# Nanobody mutations at a helix-and-loop site on ribosomal protein uS8

An arginine set between two glutamates on a helix distinguished the site examined on the target, the bacterial small ribosomal subunit protein uS8. Every structure and binding effect described here was predicted by computation, and none was measured.

Target sequence: MMVTDPISNMLIAIKNGAKAGKETVIIPHSNLKYAIASLLEREGYIKNVNKRGKKVKKFIACDIVYGTDKKTAKLTDLKRISKPSCRVYCPVGEIRNVRNGFGLAVFSTPKGLLTDREARAQKVGGELMFKIW

Starting nanobody: QVQLQESGGGLVQPGGSLRLSCAASGSVLGIGSAGWYRQDPGKGRELVALIYSNGRTFYAGSVKGRFTISRDNAKNTVYLEMSSLKPEDTAVYYCNARVWLRGGYGPYFWGQGTQVTVSS

This is the structural model for those sequences.
């Protein structure tokens, strides 16, 4: 039996697109994936997040954000943490900085998808979805 | 190296206004998400306002409607416009910002703080 992880697939697609220098990455739509893309957009890693396609077959389009050299993406890497096969939860008191502050962690919380800083500020813990830097 | 410098604090009467500035300097290519926090002596820092890279904002309930956070990306500067100031707003105000560096986004940096005192 193959355990699928659509969030891992999304993160891999974004990471590979950034390394390949693509302008846009297209991802199969889900509400959770759209929420993740929106969070990454407000944090400046991607831009121009939008839904495309028909109701039956929708996609998310995201543009990769590059620095002034137009070669180096703001995104360096991503790491999926909590998986369908092994969930990882973190109370607010145990939330740690990512790479000594050089990245962020994304949590699924009762207050929505939040970064580590947002989760600490709003005093909620949750499922540690992935890290990005 | 990267530094954040707050300015604009001071003594003001209740009902008055102040504008805080936070300028990033050093090898900074730009500012990402940023915010203002404040701290009473002997207490932890509490969130006042956030501004995200895409311009969206968030305010603590105690300051919503009275404070406005904004950014000037050309100057690598974040502002906090404070109006209708109350004695309860007295605190050291700290800027906290993530900056874009040559190798990607850097860590969140803190400024040294600027004192705001609201009293008669």
């Amino acid at each position: 039996m193959m355990v699928t992880d659509p969030i891992s697939n999304m993160l891999i697609a974004i990471k590979n697109g950034a390394k390949a220098g693509k302008e846009t990455v297209i991802i199969p739509h889900s509400n959770l994936k759209y929420a993740i893309a929106s969070l990454l957009e407000r944090e400046g890693y991607i831009k121009n997040v939008n839904k495309r396609g028909k109701k039956v077959k929708k996609f998310i389009a995201c543009d990769i954000v590059y620095g002034t050299d137009k070669k180096t993406a703001k995104l360096t890497d991503l790491k999926r943490i909590s998986k369908p096969s092994c969930r990882v939860y973190c109370p607010v008191g145990e939330i740690r900085n990512v790479r000594n502050g050089f990245g962020l962690a994304v949590f699924s919380t009762p207050k929505g998808l939040l970064t580590d800083r947002e989760a600490r500020a709003q005093k909620v813990g949750g499922e540690l979805m992935f890290k990005i830097w | 190296q990267v530094q954040l410098q707050e300015s604009g604090g001071g003594l003001v009467q209740p009902g008055g206004s102040l504008r805080l500035s936070c300028a990033a300097s050093g090898s900074v290519l730009g500012i990402g998400s940023a915010g203002w926090y404040r701290q009473d002596p002997g207490k932890g820092r509490e969130l006042v306002a956030l501004i995200y890279s895409n311009g969206r904002t968030f305010y603590a309930g105690s300051v919503k409607g009275r404070f406005t956070i904004s950014r000037d990306n050309a100057k690598n500067t974040v502002y906090l416009e404070m109006s209708s100031l109350k004695p309860e707003d007295t605190a050291v105000y700290y800027c906290n910002a993530r900056v874009w560096l040559r190798g990607g986004y850097g860590p969140y940096f803190w400024g040294q703080g600027t004192q705001v005192t609201v009293s008669s």

Residues were numbered sequentially along each chain, without an antibody numbering scheme. Each candidate was made from, and compared with, the incumbent, the best design up to that point. The starting nanobody had no reliable placement on the target.

## N96→T and W100→Q

Two CDR3 residues, neither with assignable contacts, were mutated by N96→T and W100→Q. The candidate ranked lower and was dropped. Its placement also remained uncertain, so no contacts explained the result.

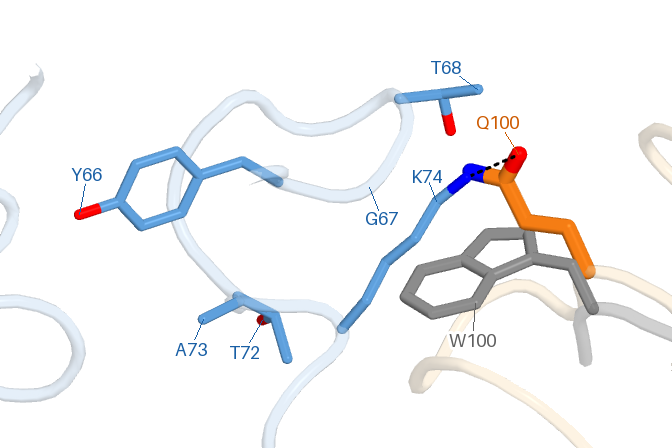
W100→Q is shown near target G67, T68 and K74, with the old side chain gray, the new one orange and target residues blue. Each close-up shows one of several predicted models, with close polar atoms joined by dashes; the text follows the consensus of the predictions, so the two can differ.

## Y105→V and Y108→F

Y105→V removed an aromatic ring from CDR3 and Y108→F removed a hydroxyl; neither tyrosine had a known partner. Together they were computed to be unfavorable, and the starting design stayed. With the binding mode still unresolved, the cause was unclear.

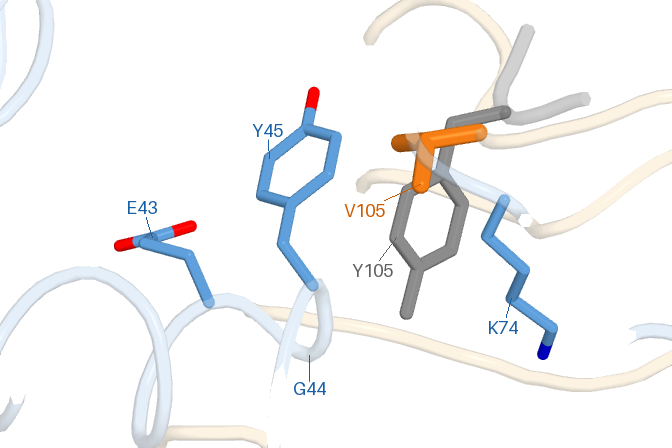
Y105→V is shown with target E43, G44, Y45 and K74.

## S53→D

S53→D put a carboxylate in place of a CDR2 serine whose contacts were undefined. The modelled interface improved, and this candidate became the incumbent. The nanobody now adopted a defined position, with D53 packing against target E43 and G44 and forming a backbone-to-backbone hydrogen bond with target R42. Since that bond did not involve the carboxylate, the benefit may have come through loop conformation.

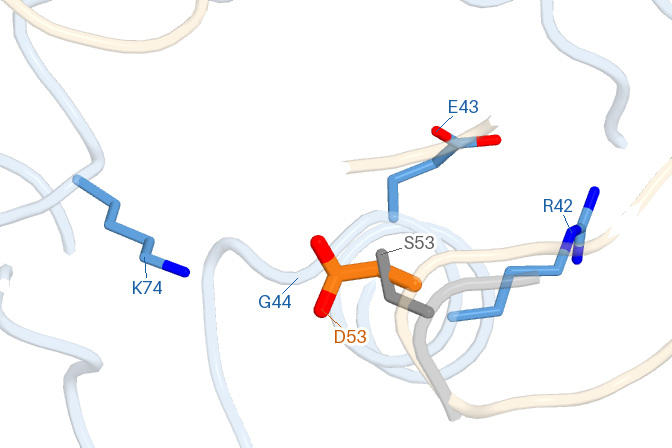
S53→D appears beside target R42, E43 and G44.

## N54→L and G103→L

N54→L replaced a CDR2 residue that lay against target R42 and shared a backbone hydrogen bond with it. G103→L enlarged a CDR3 glycine that grazed target T76. The pair ranked far lower and was discarded. No dependable complex emerged, possibly because asparagine and glycine permit turn conformations that leucine adopts poorly.

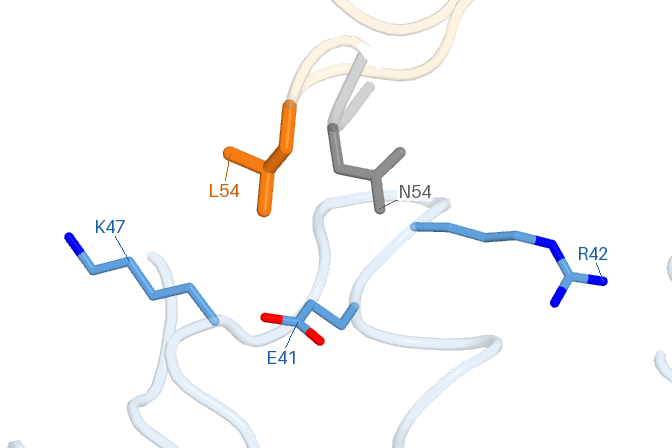
N54→L is shown near target E41, R42 and K47.

## Y52→M

Y52→M exchanged a CDR2 tyrosine that rested against target R42 and E118 and hydrogen-bonded to the latter. This mutant was expected to be a much weaker binder, so Y52 stayed. The mutant could not be placed reliably, suggesting that flexible methionine was a poor substitute for a flat ring against those long target side chains.

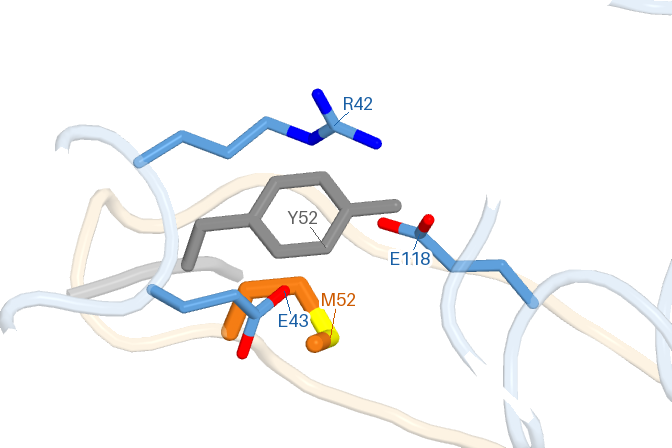
Y52→M is drawn with target R42, E43 and E118.

## A34→N and R98→T

A34→N enlarged a CDR1 residue in marginal contact with target R117. R98→T shortened a CDR3 arginine that hydrogen-bonded to the backbone of target G103 and lay against target G103 and L104. The combination was computed to be strongly unfavorable and was not kept. The binding mode became uncertain; either threonine's short reach or crowding by asparagine could have been responsible.

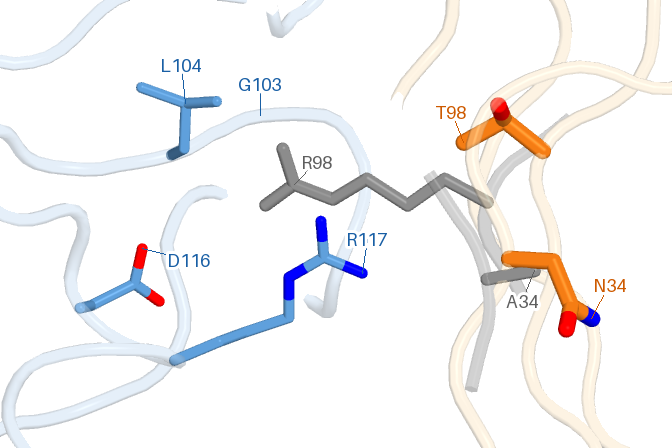
R98→T and A34→N are shown with target G103, L104 and R117.

## S33→Q and W100→E

S33→Q lengthened the CDR1 serine hydrogen-bonded to target E43, while W100→E replaced a tryptophan covering target G44, Y45 and K74. The candidate ranked far below the incumbent. It had no settled orientation, perhaps because a broad ring gave way to an acid near target E43, or because glutamine did not fit the serine's space.

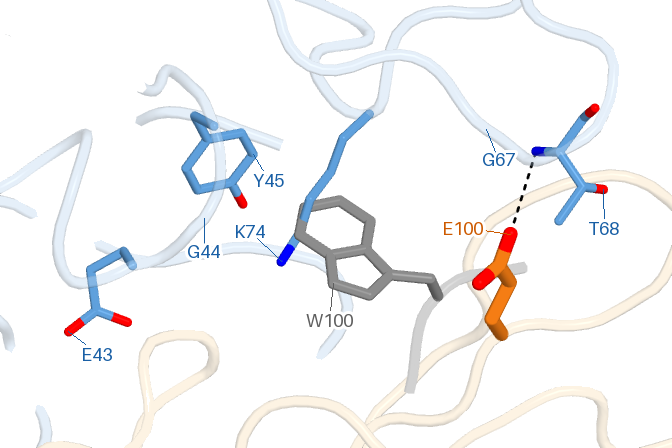
W100→E appears among target E43, G44, Y45 and K74.

## N54→K and Y105→S

N54→K introduced a positive charge where asparagine contacted target R42, and Y105→S removed a ring lying against target Y45. A weaker binder was expected, and the incumbent stayed. The new contacts could not be assigned, although repulsion from target R42 and lost aromatic packing were both plausible costs.

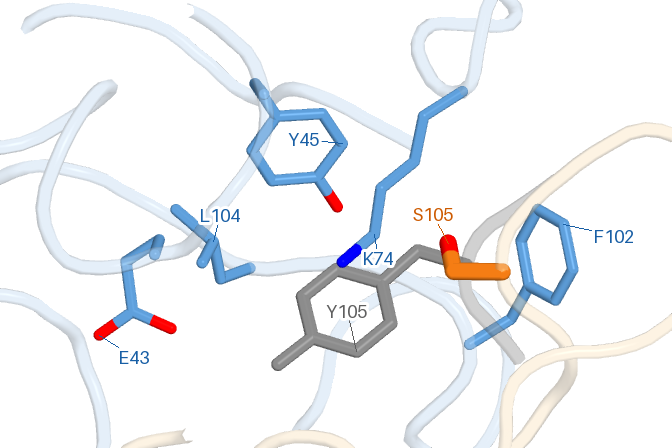
Y105→S is shown with target E43, Y45, K74 and L104.

## N54→D and Y105→F

N54→D made the residue beside target R42 acidic, and Y105→F removed the hydroxyl from the ring touching target Y45. The candidate ranked higher, and both mutations were carried forward. F105 still met target Y45. D54 stayed against target R42, but lost the backbone hydrogen bond and sat near the like charge of target E41. Meanwhile, binder R56 gained a salt bridge to target E41 and hydrogen bonds to the side chain and backbone of target S38. These gains may have outweighed the repulsion, though neither mutation could be credited alone.

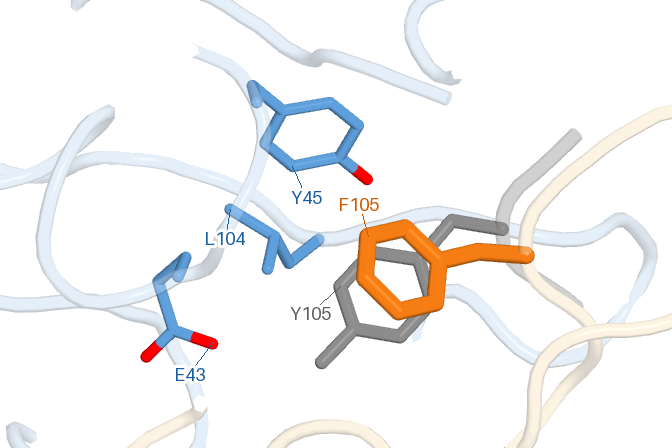
Y105→F is drawn beside target E43, Y45 and L104.

## S33→T and F105→Y

S33→T added a methyl group to the serine bonded to target E43, and F105→Y restored the hydroxyl on the ring against target Y45. The modelled interface deteriorated, and neither was retained. Both contacts persisted, and Y105 even added a hydrogen bond to the backbone of target E43, so the contacts did not explain the decline.

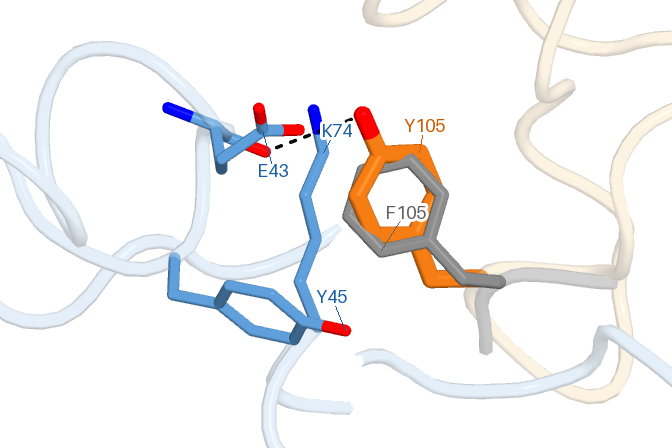
F105→Y is shown with target E43, Y45 and K74.

## P107→G

P107→G removed a CDR3 proline that rested on target F102. The mutation was computed to be unfavorable, and proline stayed. Glycine only brushed target G101 and F102, and binder R56 lost its bond to the backbone of target S38. Gains elsewhere, between binder S33 and target R117 and between binder W100 and target G44 and Y45, did not compensate. Proline probably supplied both packing surface and loop rigidity.

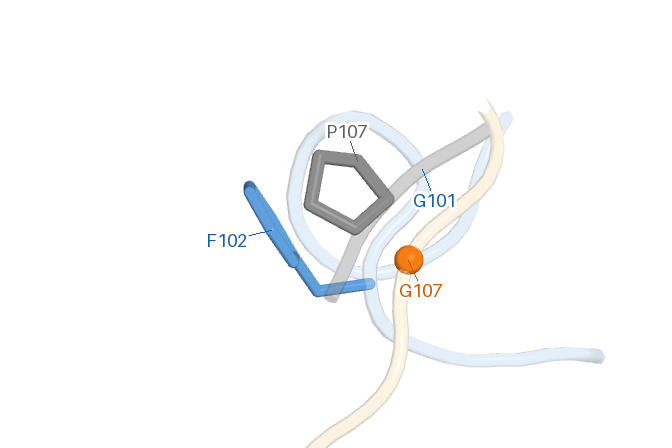
P107→G appears next to target G101 and F102.

## S33→Q and R98→F

S33→Q and R98→F replaced residues that hydrogen-bonded to target E43 and Y45, respectively. The candidate was expected to bind far more weakly and was set aside. Its position on the target became indeterminate. Phenylalanine could not donate arginine's hydrogen bond, but glutamine at position 33 was also a possible cause.

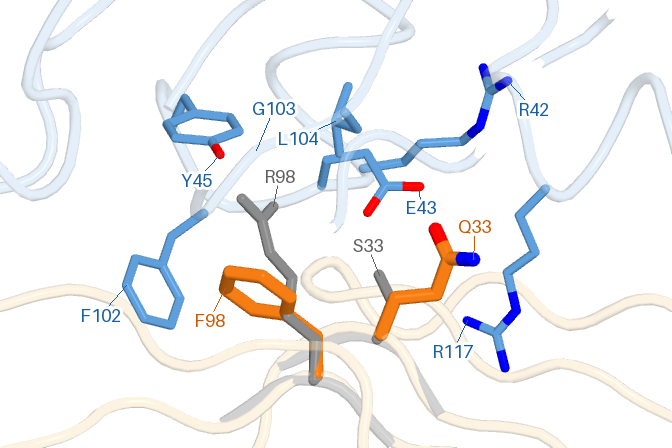
R98→F and S33→Q are overlaid on the earlier design's pose, near target E43, Y45, L104 and R117.

## Y52→F and D53→V

Y52→F removed the hydroxyl from a tyrosine that touched target R42, E43 and E118 and hydrogen-bonded to E118. D53→V replaced the aspartate lying against target E43 and G44. The modelled interface improved greatly, giving a new incumbent. F52 packed against target R42 and E118 without the hydrogen bond, V53 preserved the aspartate's packing and backbone bond to target R42, and binder R98 gained contact with target L104. Removing an acid beside target E43 and burying fewer polar groups may both have helped, but the mutations were not tested separately.

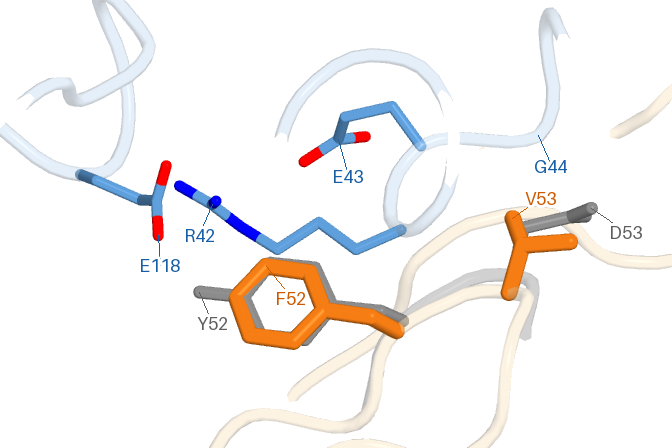
D53→V and Y52→F are shown with target R42, E43, G44 and E118.

## F52→Y and R102→G

F52→Y returned the hydroxyl to the ring against target R42 and E118, while R102→G removed a CDR3 side chain with no persistent partner. This pair ranked lower and was dropped. Y52 regained its hydrogen bond to target E118 and its contact with target E43. That bond may not have repaid the cost of shedding water, or glycine may have loosened CDR3.

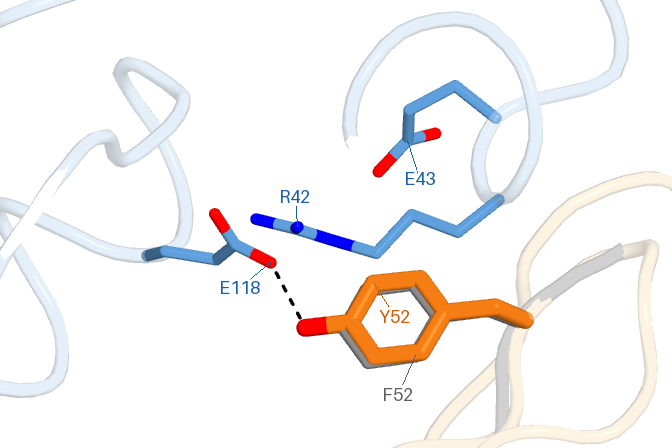
F52→Y is drawn with target R42, E43 and E118.

## F105→L

F105→L substituted an aliphatic side chain for the ring contacting target G44, Y45 and K74. The modelled interface deteriorated sharply, so F105 remained. Of those partners, leucine kept only Y45. New hydrogen bonds ran from binder L105 and R98 to the backbone of the target loop containing G103, and binder W100 met target Y45. However, binder L47 and F58 lost their packing against target A121 and Q122, and binder R56 lost its salt bridge. The ring had apparently helped set the orientation of the whole nanobody.

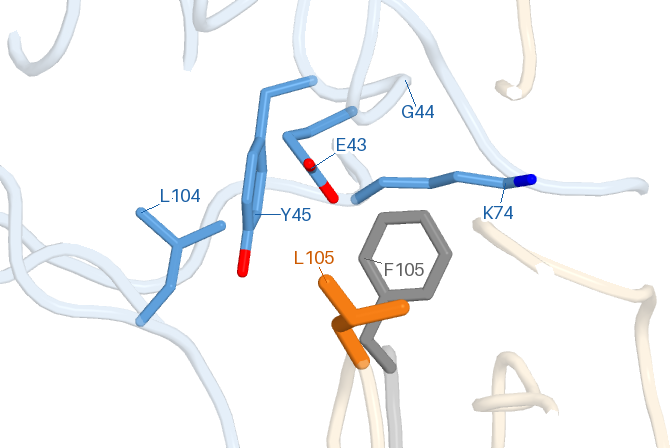
F105→L appears among target G44, Y45, K74 and L104.

## F52→Y and G106→S

F52→Y, on the ring against target R42 and E118, was paired with G106→S, at a CDR3 glycine that skimmed target G101 and F102. The result was computed to be unfavorable, and the incumbent held. Y52 again hydrogen-bonded to target E118, while S106 made only the same light contacts. The repeated decline pointed toward the tyrosine hydroxyl without isolating it.

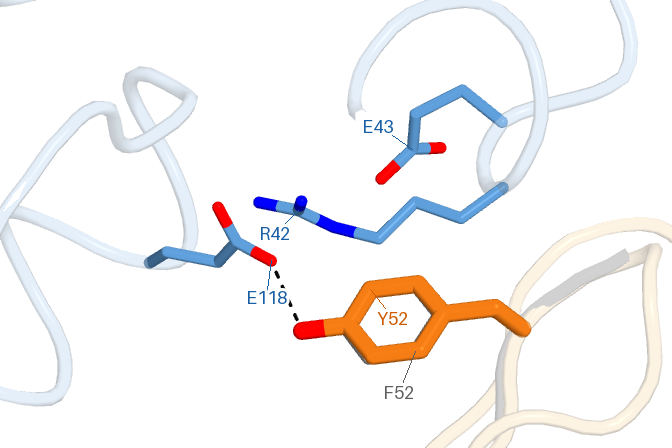
F52→Y is shown beside target R42, E43 and E118.

## F52→Y and R98→V

F52→Y altered the same ring, and R98→V replaced an arginine that lay against target L104 and hydrogen-bonded to target Y45 and the backbone of target F102. The candidate ranked far lower and was rejected. It could not be positioned with confidence. Because other F52→Y candidates had kept their placement, losing arginine's reach was the likelier main cause.

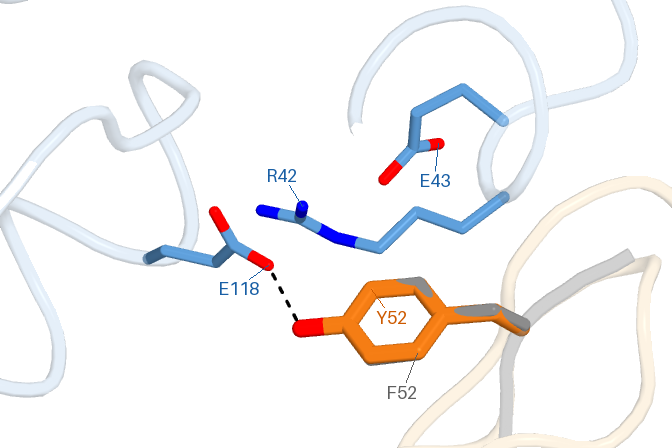
F52→Y appears with target R42, E43 and E118.

## F52→L and G106→P

F52→L removed the ring against target R42 and E118, and G106→P constrained the backbone near target G101 and F102. A much weaker binder was expected, and the incumbent was retained. No trustworthy arrangement was found; lost aromatic packing, a distorted CDR3 or both may have contributed.

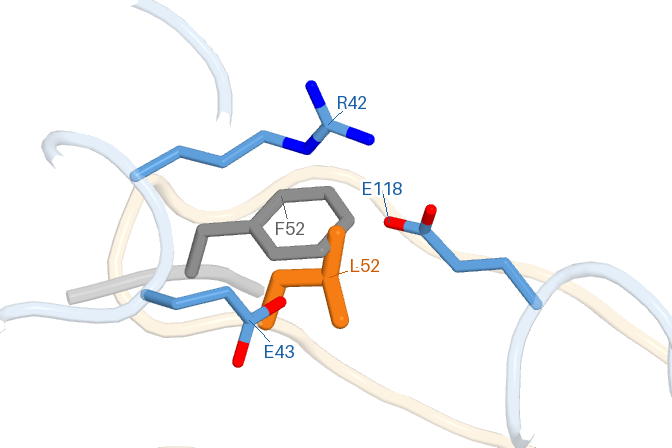
F52→L is shown with target R42, E43 and E118.

## The resulting design and the preferences of the site

The best design came from the Y52→F and D53→V candidate and differed from the start by Y52→F, S53→V, N54→D and Y105→F. It ranked far higher than the starting nanobody, although its interface was predicted with only moderate confidence.

Final sequence: QVQLQESGGGLVQPGGSLRLSCAASGSVLGIGSAGWYRQDPGKGRELVALIFVDGRTFYAGSVKGRFTISRDNAKNTVYLEMSSLKPEDTAVYYCNARVWLRGGFGPYFWGQGTQVTVSS

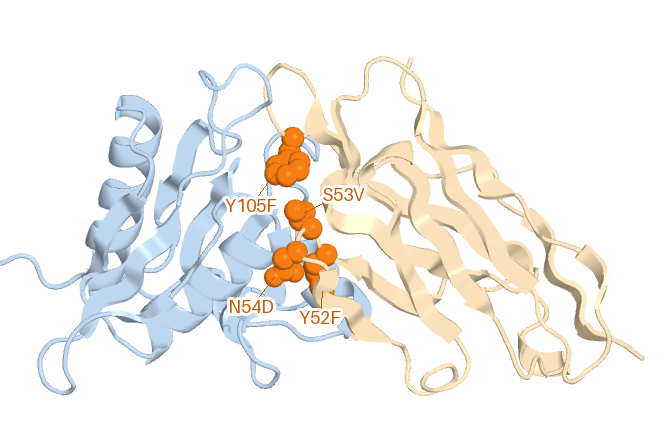
The whole final complex is shown with the target pale blue, the binder pale orange and side chains that differ from the start as orange spheres.

Along the target helix bearing R42, the predictions favored a CDR2 with an aromatic ring at position 52, best as phenylalanine paired with V53. Binder D54 was accommodated beside target R42, with binder R56 engaging target S38 and E41. The small binder S33 hydrogen-bonded to target E43, while binder L47 and F58 covered target A121 and Q122.

In CDR3, the predictions favored phenylalanine at 105 against target G44, Y45 and K74, proline at 107 against target G101 and F102, and a long hydrogen-bond donor, arginine, at 98. Binder W100 rested on target K74, and binder N96 and Y108 hydrogen-bonded to target R117.

The clearest changes to avoid were loss of the rings at binder positions 52 and 105 and loss of P107. Replacing R98 or enlarging S33 was also disfavored, though only in paired mutations. Candidates that restored a hydroxyl at 52 or 105 gained a hydrogen bond yet ranked lower, suggesting that the predictions valued aromatic packing there above added polar contacts.